# Fitting a minibinder to a plant methionine sulfoxide reductase

The surface this binder covers is a patch of loops and short helical stretches, where cysteines sit among aromatic side chains, with acidic residues and arginines nearby. It belongs to peptide methionine sulfoxide reductase A2-2 from flowering plants. The binder is a 63-residue protein with three helices.

Target sequence: MSNDTGADGGAANPDLGPDADAAAGEGLELAQFAAGCFWSVELTYQRLPGVARTEVGFSQGHHHEPTYDDVCGQGTGHAEVVRVHYDPKACPYGVLLDVFWAKHRPTTLIRQGDEAGTQYRSGIYYYTAEQERVARESLEAKQEEWKEKIVTEILPARRFYPAEEYHQRYLEKGGQSAQKGCTDPIRRYG

Starting binder: QPPTIEEAEKAVRELMKLARRKGNKKVAYMLREILAEVFHALNEEDAEQLLEDARELVKRRLQ

Structure prediction before any mutation:
Amino acid sequence: MSNDTGADGGAANPDLGPDADAAAGEGLELAQFAAGCFWSVELTYQRLPGVARTEVGFSQGHHHEPTYDDVCGQGTGHAEVVRVHYDPKACPYGVLLDVFWAKHRPTTLIRQGDEAGTQYRSGIYYYTAEQERVARESLEAKQEEWKEKIVTEILPARRFYPAEEYHQRYLEKGGQSAQKGCTDPIRRYG
Amino acid sequence: QPPTIEEAEKAVRELMKLARRKGNKKVAYMLREILAEVFHALNEEDAEQLLEDARELVKRRLQ
Repeated sequence: MSNDTGADGGAANPDLGPDADAAAGEGLELAQFAAGCFWSVELTYQRLPGVARTEVGFSQGHHHEPTYDDVCGQGTGHAEVVRVHYDPKACPYGVLLDVFWAKHRPTTLIRQGDEAGTQYRSGIYYYTAEQERVARESLEAKQEEWKEKIVTEILPARRFYPAEEYHQRYLEKGGQSAQKGCTDPIRRYG
Repeated sequence: QPPTIEEAEKAVRELMKLARRKGNKKVAYMLREILAEVFHALNEEDAEQLLEDARELVKRRLQ
């Protein structure tokens, strides 16, 4: 008998470990997505019935406790991500994926050194084996709609670092409605 | 006739250069966020709206 405390790994880089600090509320589950600028992705999910909470932040990189400026300076390996707390009875994971695929072009490979930076890459970061299965099936189905290869990465959810409070619910704070079911066009910076 | 996604990307990059030349780091950062959205634009109509947003940002915030 020798499960020798592998729970935290001791010497492991926490940025490479699971999103262990995450806690969904009673009856909720977690999902995590990267699809470019996290401001508009967050507002989109805020408007989705069955989504109880959103958080914007950084994940999938190797820089511990990054700030927004750290990520913008490149070299952290982090993606801009939205962590979604959702009621799976009201909003199945497949519906979150429908929203993900509808909001961005998933065939754009963002290259290291590009002025925009790889933090804006496309990604689905799963918390459970069922989420992984459904995500991979959805990618296979979505590929039929795109001539170019979908470049979205599908990886286990890793440690999530919240962006500074200034970035949370950015577009809502700027005056755009987060009311459930809102279909107003999303305006960036206006 | 809406721009292609590539044309919108080039136009936003030029606005970013302008913001940097004016020394306005905040506007340059905001334009980079829009550029990321252009990279992921679904179609030309989406890209046109993003470019309009970039131009409006510059009009309002960049002297």

All structures and binding effects described here are inferred by computation, and none has been measured.

The binder's second helix supplies most of the interface, meeting the target's Cys37, Trp39 and Tyr120. Its first helix faces the target's acidic Asp114 and Glu115, and its third lies along the target's Arg187, Arg188 and Tyr189. Each trial edits the working design, the best binder so far, and edits carry forward only if they improve on it.

## Trial 1: Positions 41 and 50

With glutamate in place of Ala41 and tyrosine in place of Leu50, the binder is much less likely to bind, by the model. Originally, loop residue Ala41 grazes the target's Arg105, and Leu50 in the third helix rests against the target's Arg188. The variant has no reliable predicted placement, so crowding by the larger tyrosine is only a possibility.

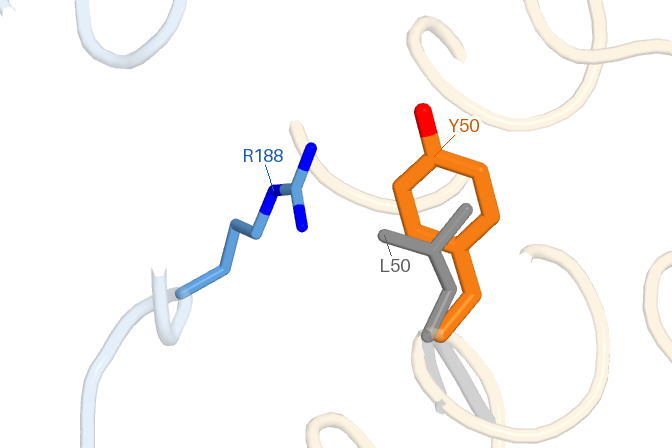
Tyrosine (orange) in place of Leu50 (gray) beside the target's Arg188 (blue), with the variant laid onto the earlier design's pose. The close-ups each come from a single predicted structure, whose polar contacts are dashed; a bond that most other predictions lack is treated as absent in the text.

## Trial 2: Positions 13 and 32

Glutamate in place of Arg13 and methionine in place of Arg32 make predicted binding far less likely. In the first helix, position 13 loses its salt bridges to the target's Asp114 and Glu115, and the binder's Met16 and Arg20 also let go of Glu115. In the second helix, methionine still touches the target's Cys72 but cannot donate arginine's hydrogen bond to that backbone. Either edit, or their combination, could be responsible.

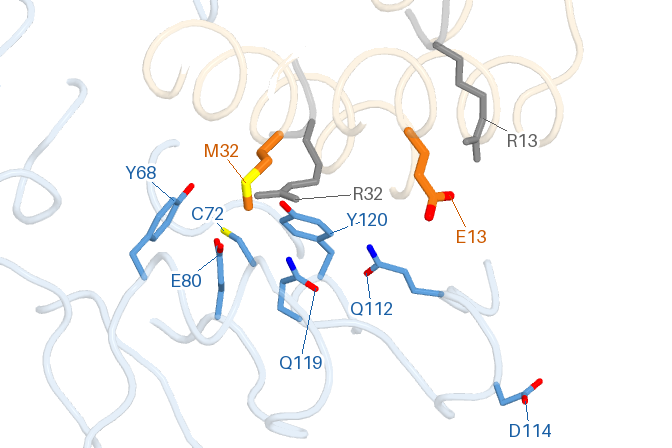
Methionine in place of Arg32 and glutamate in place of Arg13, with the target's Cys72, Asp114 and Tyr120.

## Trial 3: Positions 35 and 42

Isoleucine goes in place of both Leu35 and Leu42, and the model finds binding much less likely. Leu35 only brushes the target's Ala116, whereas Leu42, in the loop after the second helix, nestles against the target's His104 and Trp146. Isoleucine branches closer to the backbone and may fit differently, but no dependable pose emerges to show this.

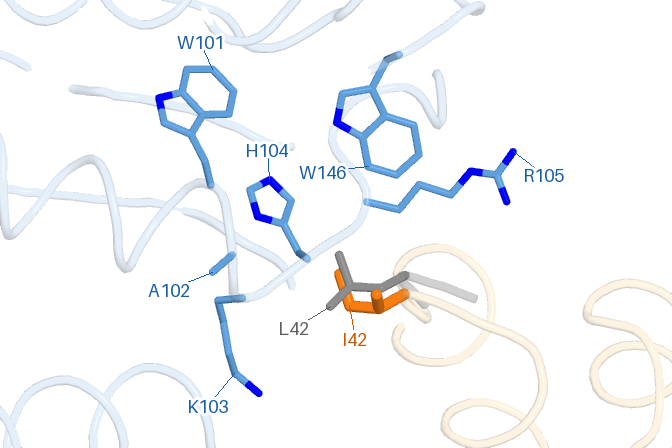
Isoleucine in place of Leu42, with the target's His104, Arg105 and Trp146.

## Trial 4: Positions 41 and 42

A variant with glycine in place of Ala41 and glutamine in place of Leu42 is far less likely to bind, by the model. Its position on the target is uncertain. Glycine may loosen the loop, while polar glutamine may poorly replace leucine against the rings of the target's His104 and Trp146.

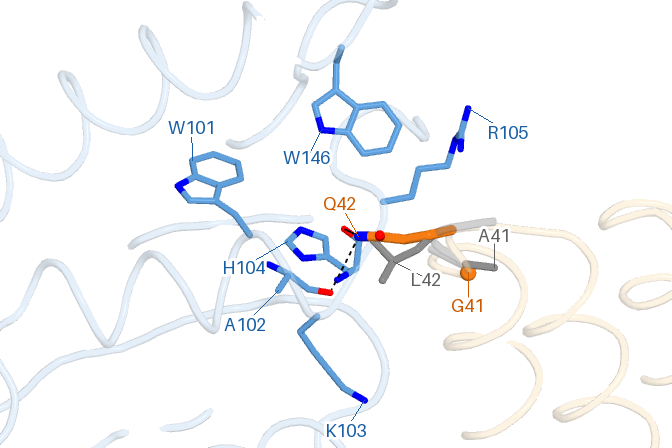
Glutamine in place of Leu42 and glycine in place of Ala41, with the target's His104, Arg105 and Trp146.

## Trial 5: Positions 30 and 33

Phenylalanine in place of Met30 and aspartate in place of Glu33 lower the modelled likelihood of binding. In the second helix, Glu33 lies against the target's Cys37, Trp39 and Tyr120. The shorter aspartate keeps the hydrogen bonds to the target's Tyr68 and Tyr120 but packs only against Cys37. Phe30 now reaches Trp39, perhaps without making up for that loss.

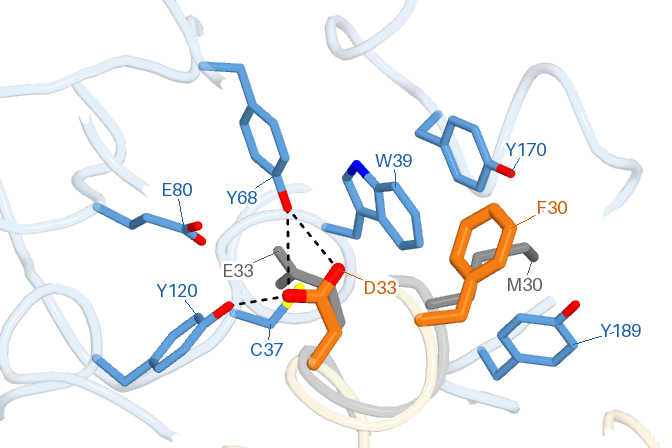
Aspartate in place of Glu33 and phenylalanine in place of Met30, with the target's Cys37, Trp39, Tyr68 and Tyr120.

## Trial 6: Positions 30 and 32

Phenylalanine in place of Met30, now with glutamine in place of Arg32, leaves the binder less likely to bind, by the model. Phe30 finds no lasting partner. Gln32 stays against the target's Ala116 but loses Cys72, and the binder's Glu37 gives up its hydrogen bond to the target's Ser40, suggesting a disturbance along the second helix.

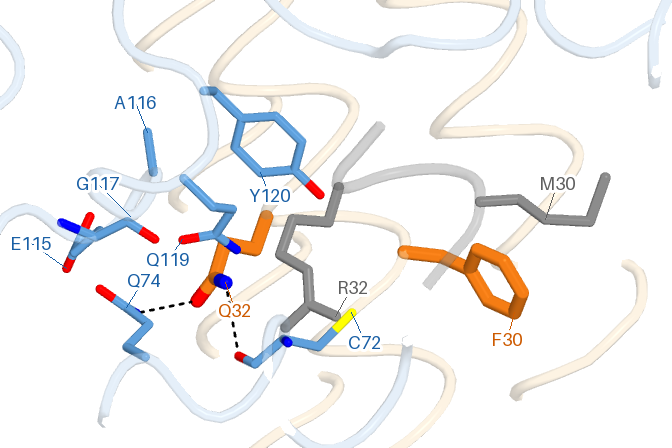
Glutamine in place of Arg32 and phenylalanine in place of Met30, with the target's Cys72 and Ala116.

## Trial 7: Positions 32 and 50

With methionine in place of Arg32 and alanine in place of Leu50, the predicted chance of binding drops sharply. Alanine is probably too short to reproduce leucine's contact with the target's Arg188, and methionine lacks the group that hydrogen-bonds to the target's Cys72. The complex is too uncertain to confirm either effect.

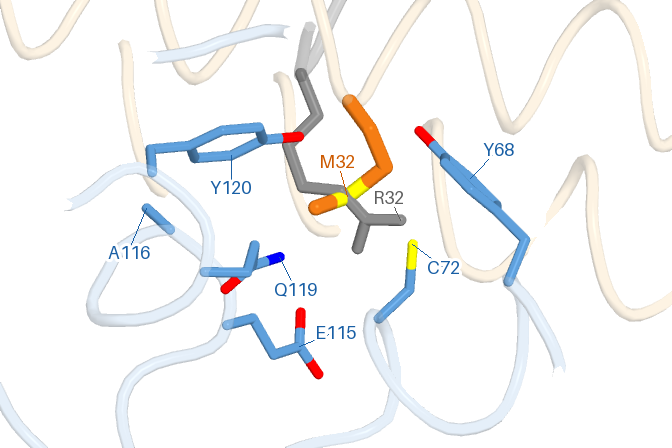
Methionine in place of Arg32, with the target's Cys72, Glu115 and Ala116.

## Trial 8: Positions 42 and 53

Tryptophan in place of Leu42 and leucine in place of Asp53 give a design the model considers much less likely to bind. No clear pose results. Tryptophan may be too bulky beside the target's His104 and Trp146, and leucine's side chain cannot make the hydrogen bond from the third helix to the backbone of the target's Arg188.

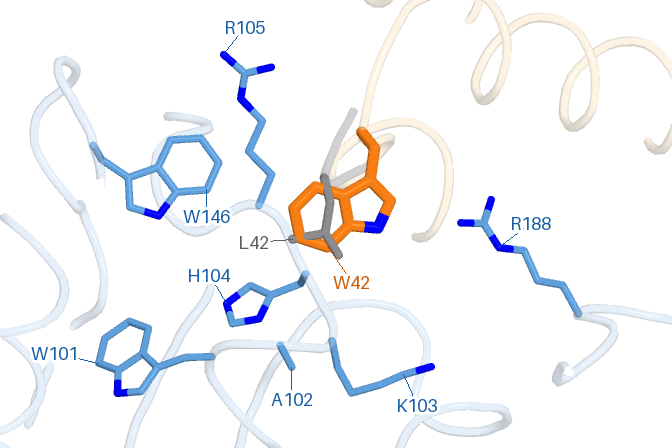
Tryptophan in place of Leu42, with the target's His104, Trp146 and Arg188.

## Trial 9: Positions 34 and 36

The second helix takes aspartate in place of Ile34 and tryptophan in place of Ala36, and modelled binding becomes far less likely. Ile34 originally leans on the target's Arg188, and Ala36 on its Tyr120. The variant cannot be placed reliably, but tryptophan may overfill alanine's space, and aspartate tends to weaken helices.

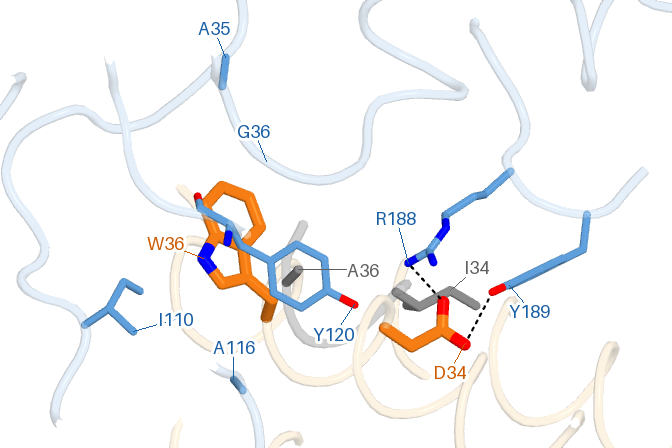
Tryptophan in place of Ala36 and aspartate in place of Ile34, with the target's Tyr120 and Arg188.

## Trial 10: Positions 33 and 36

Given glutamine in place of Glu33 and arginine in place of Ala36, the binder is much less likely to bind, by the model. Glutamine removes a negative charge near the target's Glu80, which could help in principle, but arginine may lack room beside the target's Tyr120. Without a trustworthy pose, the cause stays open.

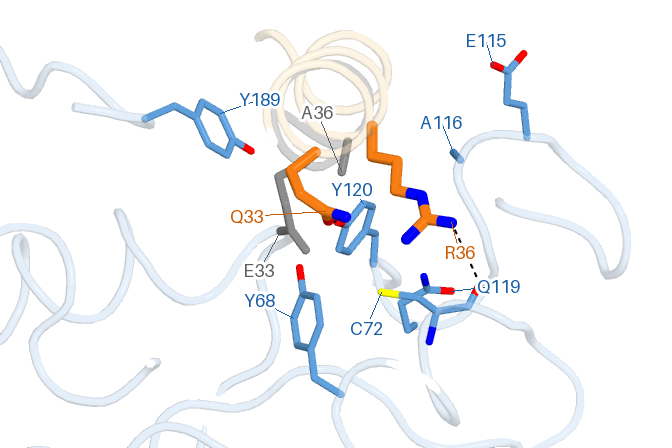
Glutamine in place of Glu33 and arginine in place of Ala36, with the target's Tyr68 and Tyr120.

## Trial 11: Positions 32 and 39

Methionine in place of Arg32 and histidine in place of Phe39 greatly reduce the computed likelihood of binding. Late in the second helix, Phe39 spreads over the target's Ile110, Asp114 and Ala116, and its backbone hydrogen-bonds to Thr108. The smaller, more polar histidine keeps only Ile110, while Met32 touches only the target's Cys72. Thinner coverage plausibly explains the result.

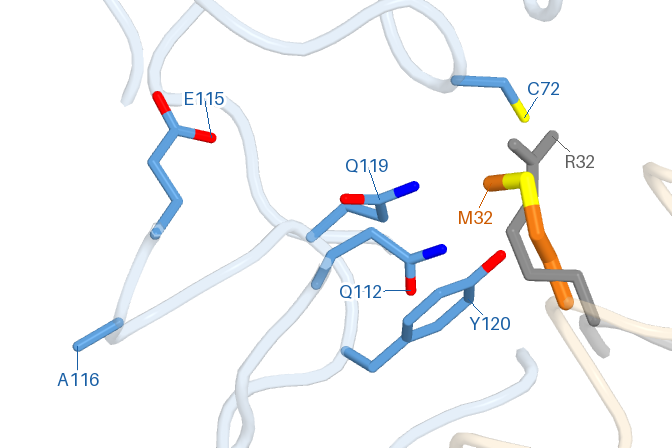
Methionine in place of Arg32, with the target's Cys72, Ala116 and Tyr120.

## Trial 12: Positions 40 and 42

With methionine in place of His40 and lysine in place of Leu42, binding is predicted to be far less likely. His40, ending the second helix, hydrogen-bonds to the backbones of the target's Arg105 and Tyr120. Methionine's side chain cannot do this, and lysine may bring a positive charge near Arg105. There is no firm pose against which to check these ideas.

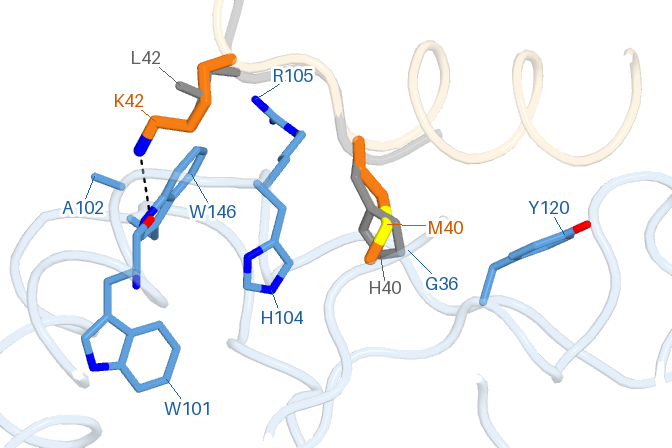
Methionine in place of His40 and lysine in place of Leu42, with the target's His104, Arg105 and Tyr120.

## Trial 13: Positions 32 and 42

Lysine in place of Arg32 and alanine in place of Leu42 make the design much less likely to bind, by the model. Lysine preserves the charge, yet the binder finds no convincing placement. Alanine probably leaves the target's His104 and Trp146 less covered, though either edit could contribute.

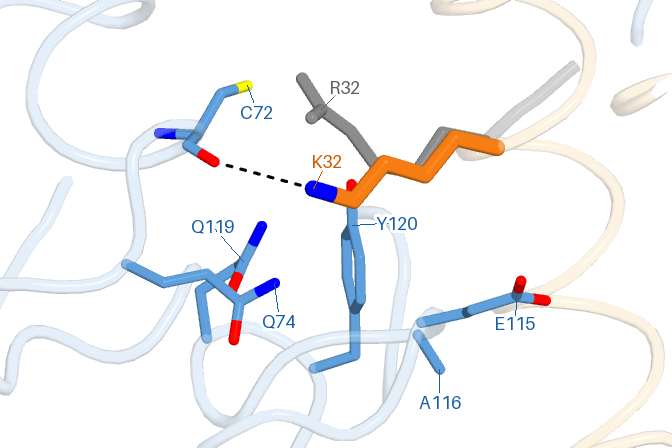
Lysine in place of Arg32, with the target's Cys72, Glu115 and Ala116.

## Trial 14: Positions 13 and 16

With glutamate in place of Arg13 and isoleucine in place of Met16, the binder is more likely to bind, by the model. Both edits enter the working design.

Position 13 loses its salt bridges and only skims the target's Glu115, while Ile16 rests on Glu115 as methionine did. These local contacts do not explain the gain. Elsewhere, the binder's Tyr29 settles against the target's Tyr68 and Cys72 as the binder's Arg32 stops packing against Cys72, so a shift in seating may contribute.

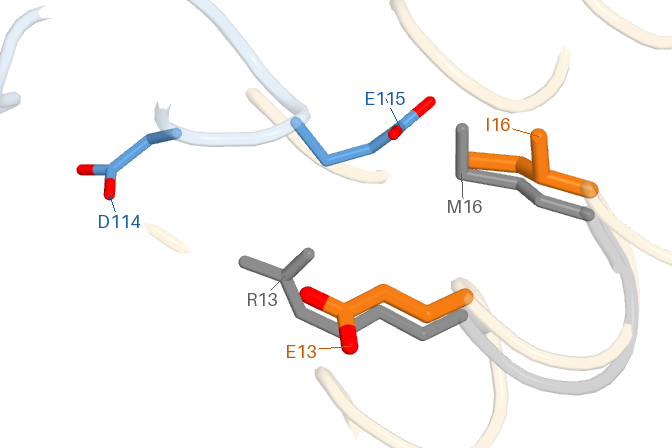
Glutamate in place of Arg13 and isoleucine in place of Met16, with the target's Asp114 and Glu115.

## Trial 15: Positions 32 and 46

Methionine in place of Arg32 and glutamate in place of Asp46 raise the predicted likelihood of binding, and both are carried forward.

Position 32 trades hydrogen bonds to the backbones of the target's Cys72 and Glu115 for packing against Cys72 and Ala116. In the third helix, Asp46 has no stable partner, whereas the longer glutamate forms a salt bridge with the target's Arg188. That bridge is an appealing explanation, since Met32 also appears in variants that fare badly. However, the first helix now differs too, and neither edit is tested alone.

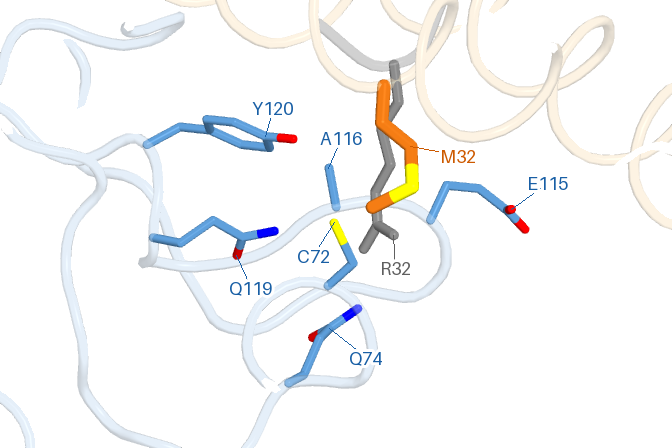
Methionine in place of Arg32, with the target's Cys72, Glu115 and Ala116.

## Trial 16: Positions 29 and 50

Leucine in place of Tyr29 and phenylalanine in place of Leu50 leave the binder far less likely to bind than the working design, by the model. In the second helix, Tyr29 covers the target's Tyr68, Asp69 and Cys72 and hydrogen-bonds to Asp69. Leucine lacks both ring and hydroxyl, and phenylalanine may crowd the target's Arg188, though the new pose is unresolved.

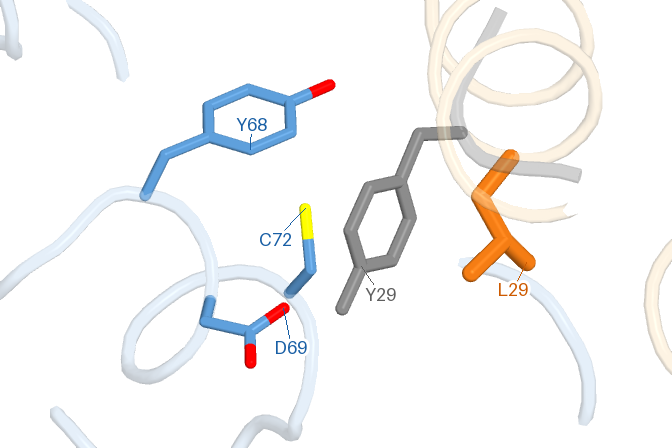
Leucine in place of Tyr29, laid onto the earlier design's pose, with the target's Tyr68, Asp69 and Cys72.

## Trial 17: Positions 29 and 40

With asparagine in place of Tyr29 and methionine in place of His40, the model finds binding less likely. Asn29 still touches the target's Tyr68 and Cys72 but loses Asp69. Met40 fits against the target's His104, Ile110 and Arg121 and keeps the backbone-to-backbone link with Arg105, but histidine's side-chain hydrogen bonds disappear. Packing alone seems not to replace these polar contacts.

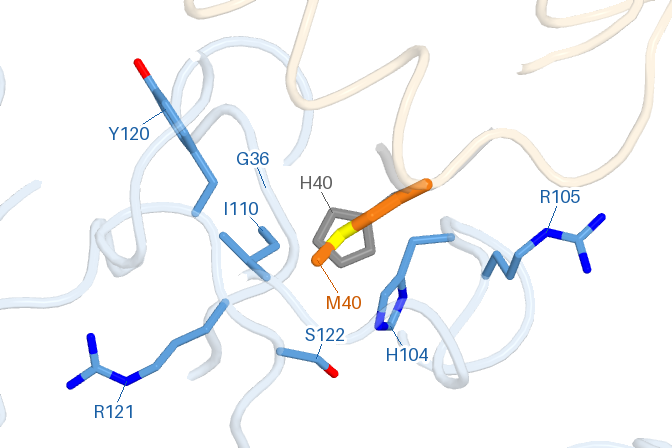
Methionine in place of His40, with the target's His104, Arg105, Ile110, Tyr120 and Arg121.

## What this target wants from a binder

The best design is the one from trial 15, carrying Glu13, Ile16, Met32 and Glu46. By the model, it is much more likely to bind than the starting binder, and its interface is predicted with confidence.

Final binder: QPPTIEEAEKAVEELIKLARRKGNKKVAYMLMEILAEVFHALNEEEAEQLLEDARELVKRRLQ

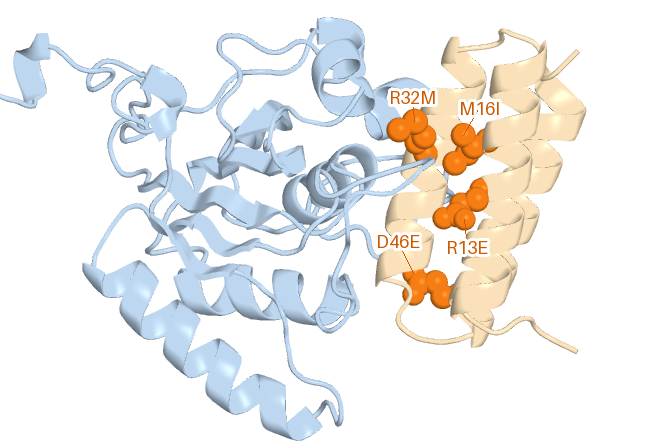
The final complex, with the target pale blue, the binder pale orange and side chains that differ from the start as orange spheres.

Because the edits come in pairs, preferences at single positions are inferences. Context also matters: Glu13 and Met32 fare very poorly together in trial 2, yet both belong to the best design alongside Ile16 and Glu46.

The predictions favor a closely fitted second helix. That means tyrosine at 29 against the target's Tyr68 and Asp69, glutamate at 33 reaching its Trp39 and Tyr120, and a small residue at 36. The binder's Glu37, never edited, links the target's Ser40 and Arg188. Further along, they favor phenylalanine at 39 over the target's Ile110, histidine at 40 for hydrogen bonds to the target's backbone, and leucine at loop position 42 beside the target's His104. On the flanks, the binder's Ile16 and Arg20 meet the target's Glu115, while its Glu46 and Leu50 offer the target's Arg188 an opposite charge and a nonpolar surface.

The predictions argue against bulk at 36, aromatic rings or alanine at 50, and replacing Leu42. They also disfavor giving up the reach of the binder's Glu33 or the hydrogen bonds of its Tyr29 and His40.